The target, NrdH-redoxin from Chloroflexota: MARSFPVGRVDLSKEVVKLRKVKLYALSTCGWCRKTKRFLDANNVDYEYEYVDLLTGNDKVRALAEVEQYNPRKSFPTVVVQNGDTHVVIGYKESRLREVLGL

The starting binder, a nanobody (VHH): QVQLQESGGGLVQPGGSLRLSCAASGRTSSHSTEGWFRQAPGKGREFVASIRLRYGRIDYTDSVKGRFTISRDNAKNTMYLQMNNLKPEDTATYYCARISSNGRARYEYQADHWGQGTQVTVSS

Predicted starting complex, target first:
């Protein structure tokens, strides 16, 4: 619940990062997905990711349903940022990612 | 190439403790995550804990929170898993893994490199 970062924590009052969720839905064979992931990694974004094409069974069904909820076309990459509001970035869009992520 | 070697497994009674080590050699990207996965008989490799090498972000699977502690000695290029209050359901082969990403680990396919595994058995 109210757990803080245990090691290497930056002393910022009320760490905002613990309230923000970032998730990348991607395909393992997609060049734009790789570029998006490299961008998130290079900017040290704390995020979850799934390669939907590598999921099986119920995990794949769930992930596709989640993608469709945010992006009805079910295209990749799709980045969802939740920080009280929900922001969806479809495709590799560096400017939009910087804006949404505060970079 | 990254090479990973686990040690520290063994047989313990319920409530006991073990400390696993994962020594790494070879080149390490500043955008890498190291983690522990475990595999019980008849199951796939399940995420246990991870630590991001650059900024120390740590994650645990729910069933081990409060009992397991992941840490890293960067000078020795070695990751540790301190396992306290061990339970029979913790019985598994434990693997250390390297993930070439700052993204949070959750699935076996996210790891690029694996150690050989070390057995942890918790039985009365």
């Amino acid at each position: 619940m109210a757990r803080s970062f245990p090691v290497g924590r930056v002393d910022l009052s009320k760490e905002v990062v613990k309230l923000r969720k970032v998730k990348l839905y991607a395909l393992s064979t997609c060049g734009w997905c790789r570029k998006t992931k490299r961008f998130l990694d290079a900017n040290n974004v704390d995020y979850e990711y799934e390669y939907v094409d590598l999921l099986t069974g119920n995990d794949k069904v769930r992930a596709l349903a989640e993608v469709e909820q945010y992006n009805p076309r079910k295209s990749f990459p799709t980045v969802v940022v939740q920080n009280g509001d929900t922001h969806v970035v479809i495709g590799y869009k560096e400017s939009r990612l910087r804006e949404v992520l505060g970079l | 190439q990254v090479q990973l070697q686990e040690s520290g497994g063994g047989l313990v009674q319920p409530g006991g403790s073990l400390r696993l080590s994962c020594a790494a050699s070879g080149r390490t990207s500043s955008h890498s995550t190291e983690g522990w996965f475990r595999q019980a008989p008849g199951k796939g490799r399940e995420f246990v804990a991870s630590i991001r090498l650059r900024y120390g972000r740590i994650d645990y699977t729910d069933s081990v929170k409060g009992r397991f502690t992941i840490s890293r000695d960067n000078a020795k290029n070695t990751m540790y898993l301190q396992m306290n209050n061990l339970k029979p359901e913790d019985t598994a082969t434990y693997y250390c893994a390297r993930i070439s990403s700052n993204g949070r680990a959750r699935y076996e396919y996210q790891a690029d490199h694996w150690g050989q595994g070390t057995q942890v058995t918790v039985s009365s």

The site centred on the target's loop from Asn44 to Tyr47 and strand from Glu48 to Tyr51. Lys37 and Asp41 lay in the preceding helix, and Leu54, Leu55, Asp59 and Arg62 beyond the strand. Numbering is sequential along each chain and follows no antibody scheme. All structures and changes in binding were computed, and none was measured.

## Variant 1

R52F and Y55T left predicted affinity about the same, so the starting design remained the running best. In CDR2, Arg52 had formed a salt bridge with target Asp46, and Tyr55 had rested against target Asn44. Neither replacement held a steady contact, but a new hydrogen bond from binder Asn102 to the backbone of target Val45 may have compensated.

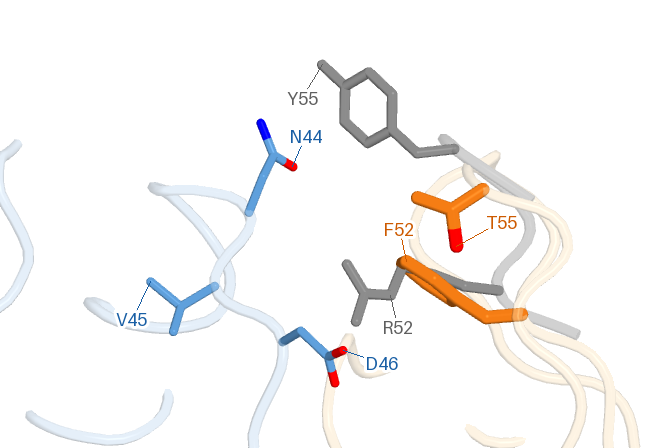
R52F and Y55T near target Asn44 and Asp46, with old side chains gray, new ones orange and target residues blue. Here and below, any dashes link polar atoms that lie close in one sampled model; a bond that most other predictions lack is treated as absent in the text.

## Variant 2

With H31T and G103S, predicted affinity increased, giving a new running best. Thr31 lay against target Asn44, whereas His31 had contacted target Asp41 and Ala42. In CDR3, Ser103 packed against target Tyr47 and Tyr49, which glycine had only grazed. A small side chain may have filled space beside these rings, though neither substitution was tested alone.

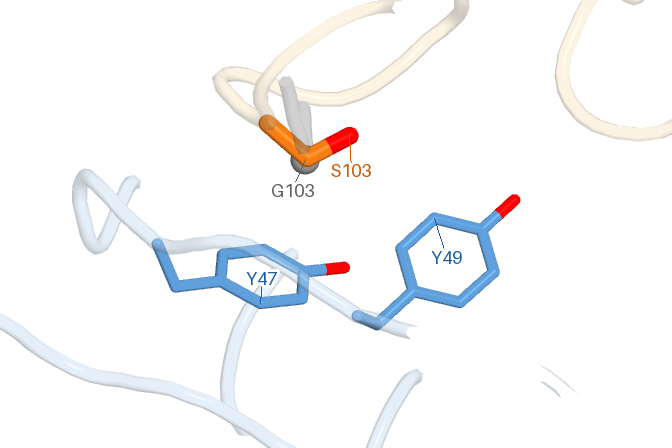
G103S beside target Tyr47 and Tyr49.

## Variant 3

S101Y and R104H decreased predicted affinity sharply. Tyr101 touched target Asp41, as serine had. His104 stayed against target Glu48 but lost arginine's salt bridge to it and the backbone hydrogen bond with target Tyr47, and the binder shifted. Shorter and mostly neutral, histidine is a poorer partner for a carboxylate.

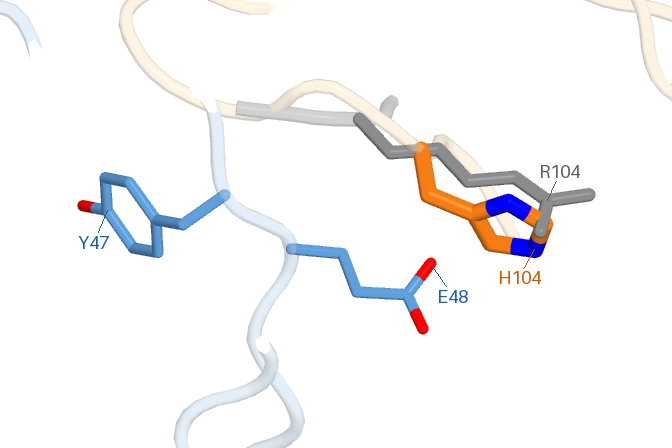
R104H beside target Tyr47 and Glu48.

## Variant 4

N102G and Q110N brought a large decrease in predicted affinity, and no reliable complex was modelled. Asn102 and Gln110 had hydrogen-bonded to the target backbone at Tyr47 and Tyr49, respectively. Glycine may have loosened CDR3, and the shorter Asn110 may have fallen out of reach.

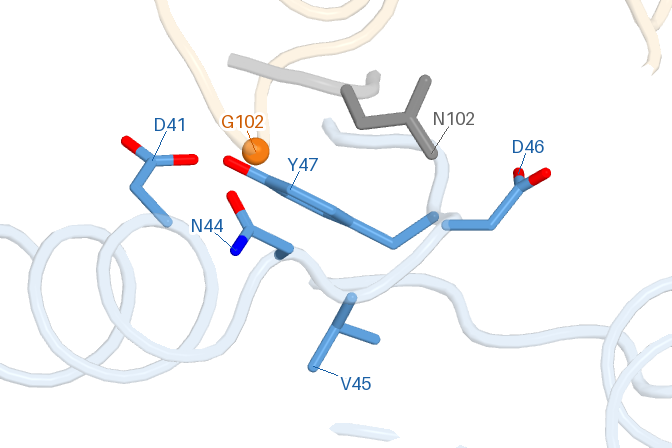
N102G overlaid on the earlier pose, near target Asp41 and Tyr47.

## Variant 5

After N102F and R104Y, predicted affinity decreased steeply, and the binder's placement was uncertain. Both original residues had bonded to the backbone of target Tyr47. Aromatic rings may have crowded that close approach, and tyrosine could not replace Arg104's charge beside target Glu48.

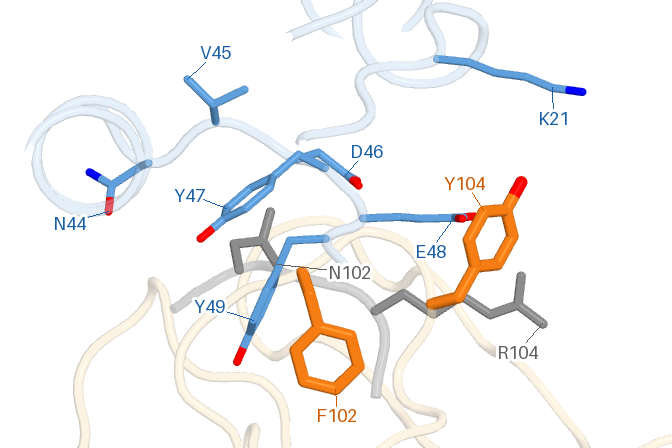
N102F and R104Y overlaid on the earlier pose, near target Tyr47 and Glu48.

## Variant 6

Y107F and Y109W greatly decreased predicted affinity, leaving no dependable pose. Binder Tyr107 had hydrogen-bonded to target Glu50 and Arg62, presumably through the hydroxyl that phenylalanine lacks. Binder Tyr109 had fitted against target Tyr51 and Leu54, where tryptophan may have been too bulky.

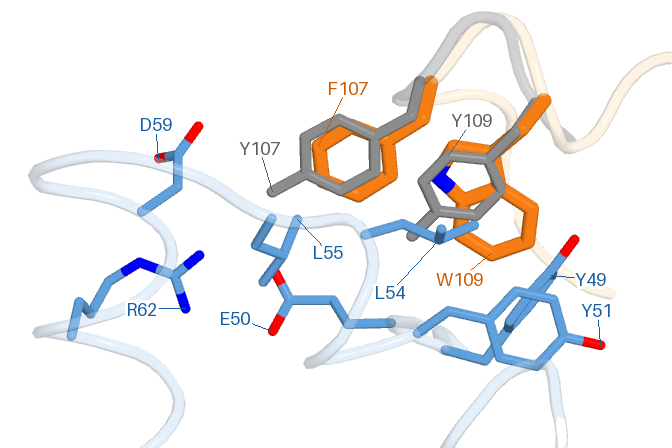
Y107F and Y109W overlaid on the earlier pose, near target Glu50, Tyr51, Leu54 and Arg62.

## Variant 7

S32G and Y55T increased predicted affinity and were carried forward. Position 32 in CDR1 had no steady target contact before or after. Tyr55 had covered target Lys14, Val17 and Asp46, while threonine only brushed the last. Binder Ser101 gained hydrogen bonds to target Lys37 and Asp41, although Arg104 lost its salt bridge, so the benefit may have been indirect.

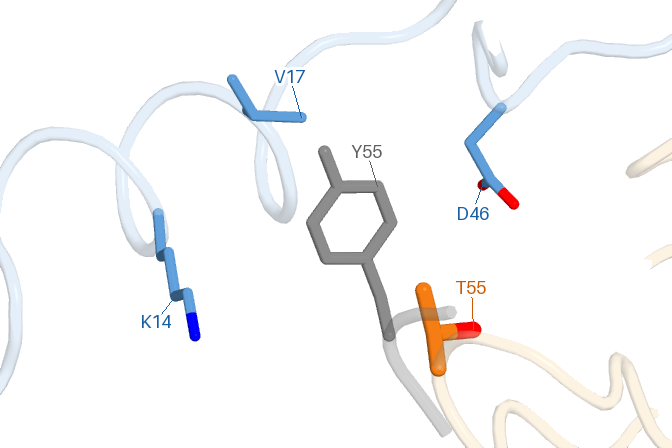
Y55T near target Lys14, Val17 and Asp46.

## Variant 8

E34M and R52F produced an increase in predicted affinity and joined the running best. Neither residue at binder position 34 engaged the target steadily. Phe52 still lay against target Asp46 but gave up arginine's polar bonds, while Arg104 regained its salt bridge with target Glu48. The contacts explained the gain only partly.

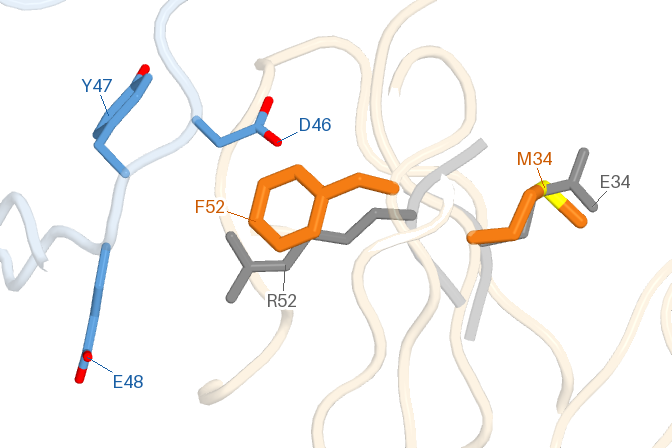
R52F and E34M with target Asp46, Tyr47 and Glu48.

## Variant 9

With R54Y and Q110N, predicted affinity decreased greatly, and the binder could not be placed reliably. Tyrosine removed the charge that Arg54 had paired with target Asp46. Shortening Gln110 may again have broken its hydrogen bond to the backbone of target Tyr49.

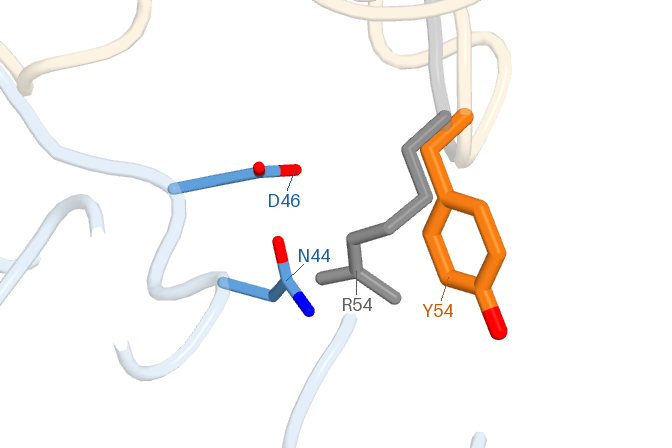
R54Y overlaid on the earlier pose, near target Asn44 and Asp46.

## Variant 10

R54L and Y109R caused a steep decrease in predicted affinity, with no trustworthy pose. Leucine could not keep Arg54's salt bridge. Binder Tyr109 had nestled against target Tyr49, Tyr51 and Leu54, a largely hydrophobic patch that probably suited a ring better than a flexible, charged arginine.

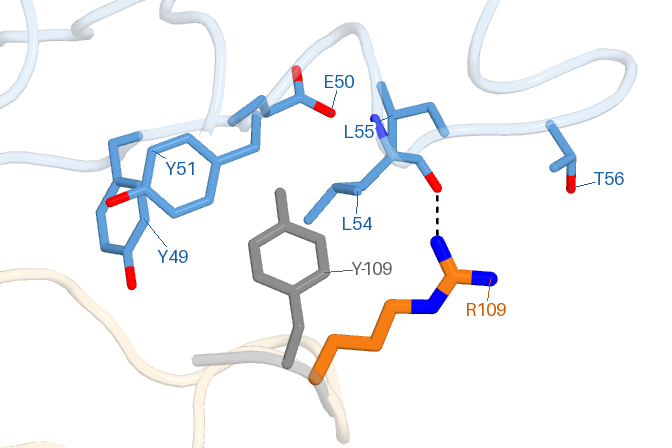
Y109R with target Tyr49, Tyr51 and Leu54.

## Variant 11

Y107N and Q110I sharply decreased predicted affinity and left the complex uncertain. Asparagine was probably too short to span target Glu50, Leu55 and Arg62 as Tyr107 had. Isoleucine lacked the amide with which Gln110 could bond to the backbone of target Tyr49.

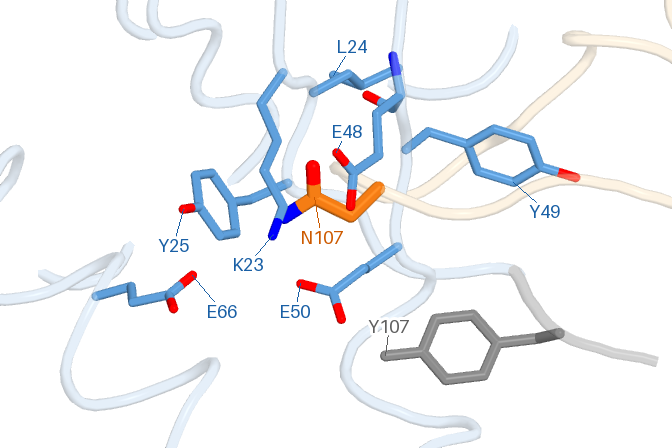
Y107N overlaid on the earlier pose, with target Glu48, Tyr49 and Glu50.

## Variant 12

For S101Y and S103R, the decrease in predicted affinity was large, and no convincing pose emerged. Ser101 had hydrogen-bonded to target Lys37 and Asp41, and Ser103 had sat against target Tyr47 and Tyr49. There may have been no room for much larger side chains.

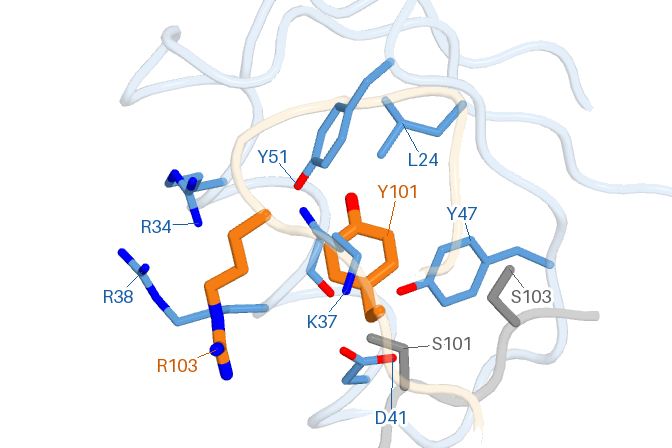
S101Y and S103R overlaid on the earlier pose, near target Lys37, Asp41 and Tyr47.

## Variant 13

T55I and N102P decreased predicted affinity by a wide margin. Ile55 lost threonine's hydrogen bond to target Asp46. Pro102 packed against target Asp41, Asn44 and Val45 but lost asparagine's hydrogen bonds to target Asp41 and Tyr47. Proline has no backbone NH to donate, and its packing apparently did not compensate.

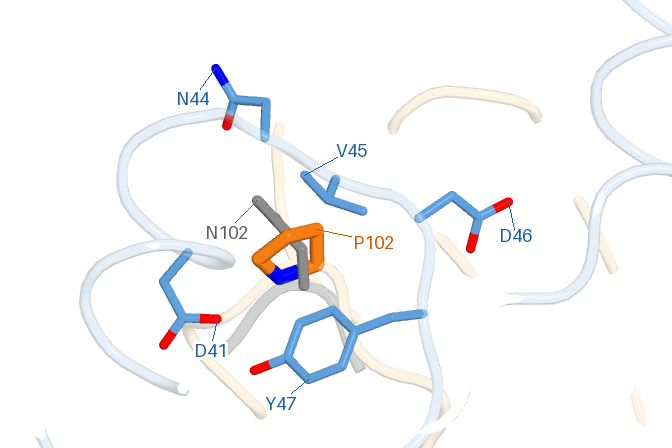
N102P near target Asp41, Asn44, Val45 and Tyr47.

## Variant 14

Following N102R and Y107H, predicted affinity decreased sharply. Arg102 bonded to target Asn44 in place of target Asp41 and Tyr47. His107 kept a hydrogen bond to target Glu50 but lost contact with target Leu55 and Arg62, plausibly because its ring was smaller.

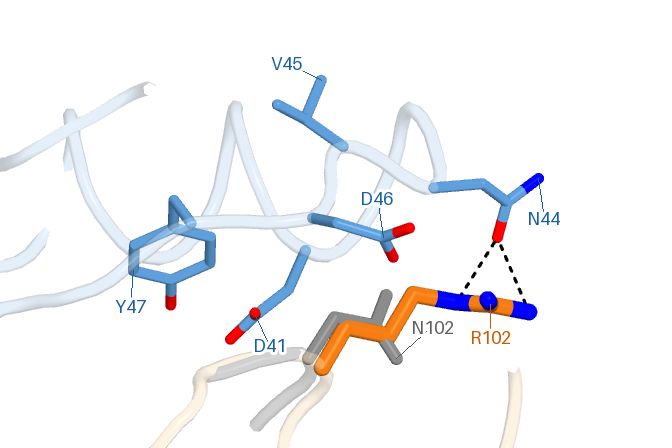
N102R near target Asp41, Asn44 and Tyr47.

## Variant 15

S101N and S103W led to a large decrease in predicted affinity. Asn101 kept a hydrogen bond to target Asp41 but lost target Lys37. Trp103 contacted target Tyr47 and Glu48 but left target Tyr49. Binder Arg54 and Thr55 also lost hydrogen bonds, suggesting that bulk in CDR3 disturbed CDR2.

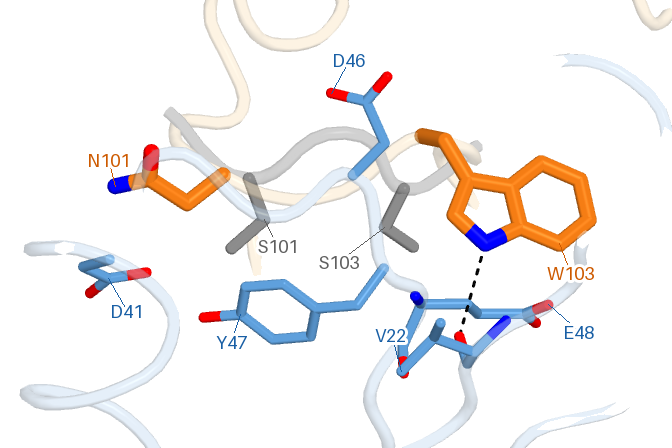
S101N and S103W near target Asp41, Tyr47 and Glu48, with the old binder overlaid on the new pose.

## Variant 16

Together, T33S, F52I, I99T and A105I increased predicted affinity, and this variant became the running best. Binder positions 33, 99 and 105 had no steady target contacts before or after. Ile52 lost phenylalanine's packing against target Asp46 and only skimmed target Glu48. Elsewhere, binder Arg57 gained a salt bridge with that glutamate, and Tyr107 a hydrogen bond to target Asp59. The substitutions may have acted by reshaping the loops.

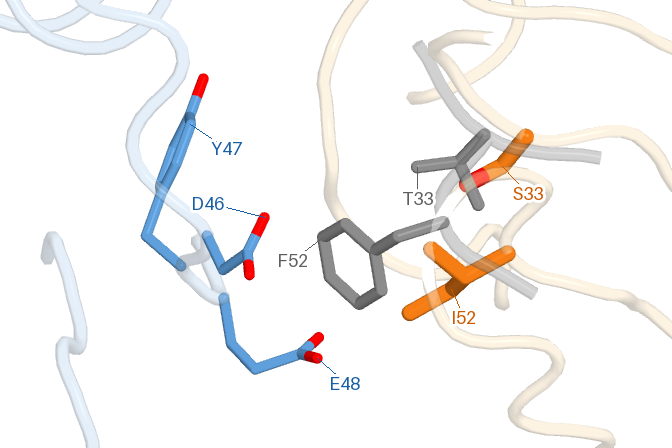
F52I and T33S with target Asp46, Tyr47 and Glu48.

## Variant 17

R54N and S101Q decreased predicted affinity greatly. Neutral Asn54 offered target Asp46 a hydrogen bond in place of a salt bridge. Gln101 still bonded to target Lys37 but merely touched target Asp41. Binder Arg57 and Tyr107 lost their newly gained bonds, which fresh contacts elsewhere apparently failed to offset.

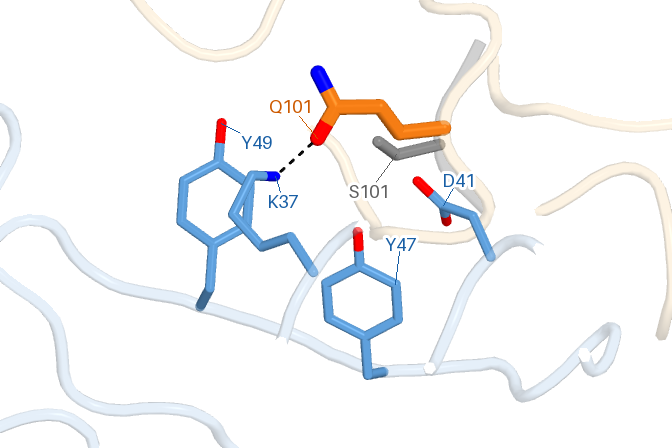
S101Q near target Lys37 and Asp41.

## The resulting design

Variant 16 was the overall best, with a large increase in predicted affinity over the start. It carried H31T, S32G, T33S, E34M, R52I, Y55T, I99T, G103S and A105I.

Its sequence: QVQLQESGGGLVQPGGSLRLSCAASGRTSSTGSMGWFRQAPGKGREFVASIILRTGRIDYTDSVKGRFTISRDNAKNTMYLQMNNLKPEDTATYYCARTSSNSRIRYEYQADHWGQGTQVTVSS

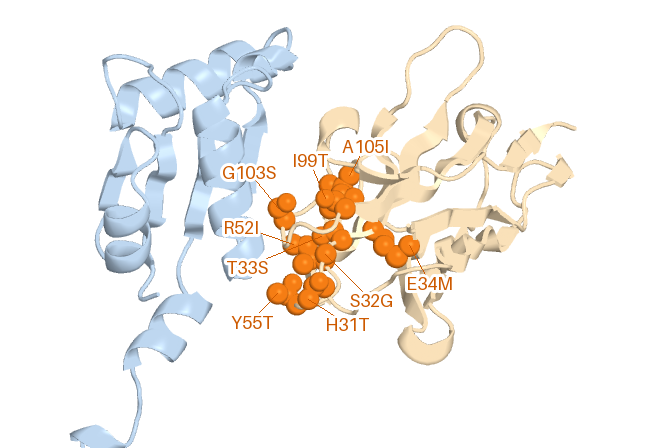
The final complex, with the target pale blue, the binder pale orange and side chains that differ from the start as orange spheres.

The predictions favored a CDR3 that followed the target's exposed backbone, with Asn102, Gln110 and Tyr109 hydrogen-bonding to target Tyr47, Tyr49 and Tyr51, respectively. They preferred small serines at binder positions 101 and 103, and tyrosines at 107 and 109, where packing near the target's leucines combined with hydrogen bonding. Binder arginines met the acidic surface: Arg54 paired with target Asp46, and Arg57 and Arg104 with target Glu48. Binder positions 52 and 55 tolerated change.

Because substitutions always came in groups, these individual preferences are inferences. The predictions disfavored variants that put bulk at 101 or 103, replaced Asn102, Gln110 or the tyrosines at 107 and 109, or removed the positive charge at binder position 54 or 104.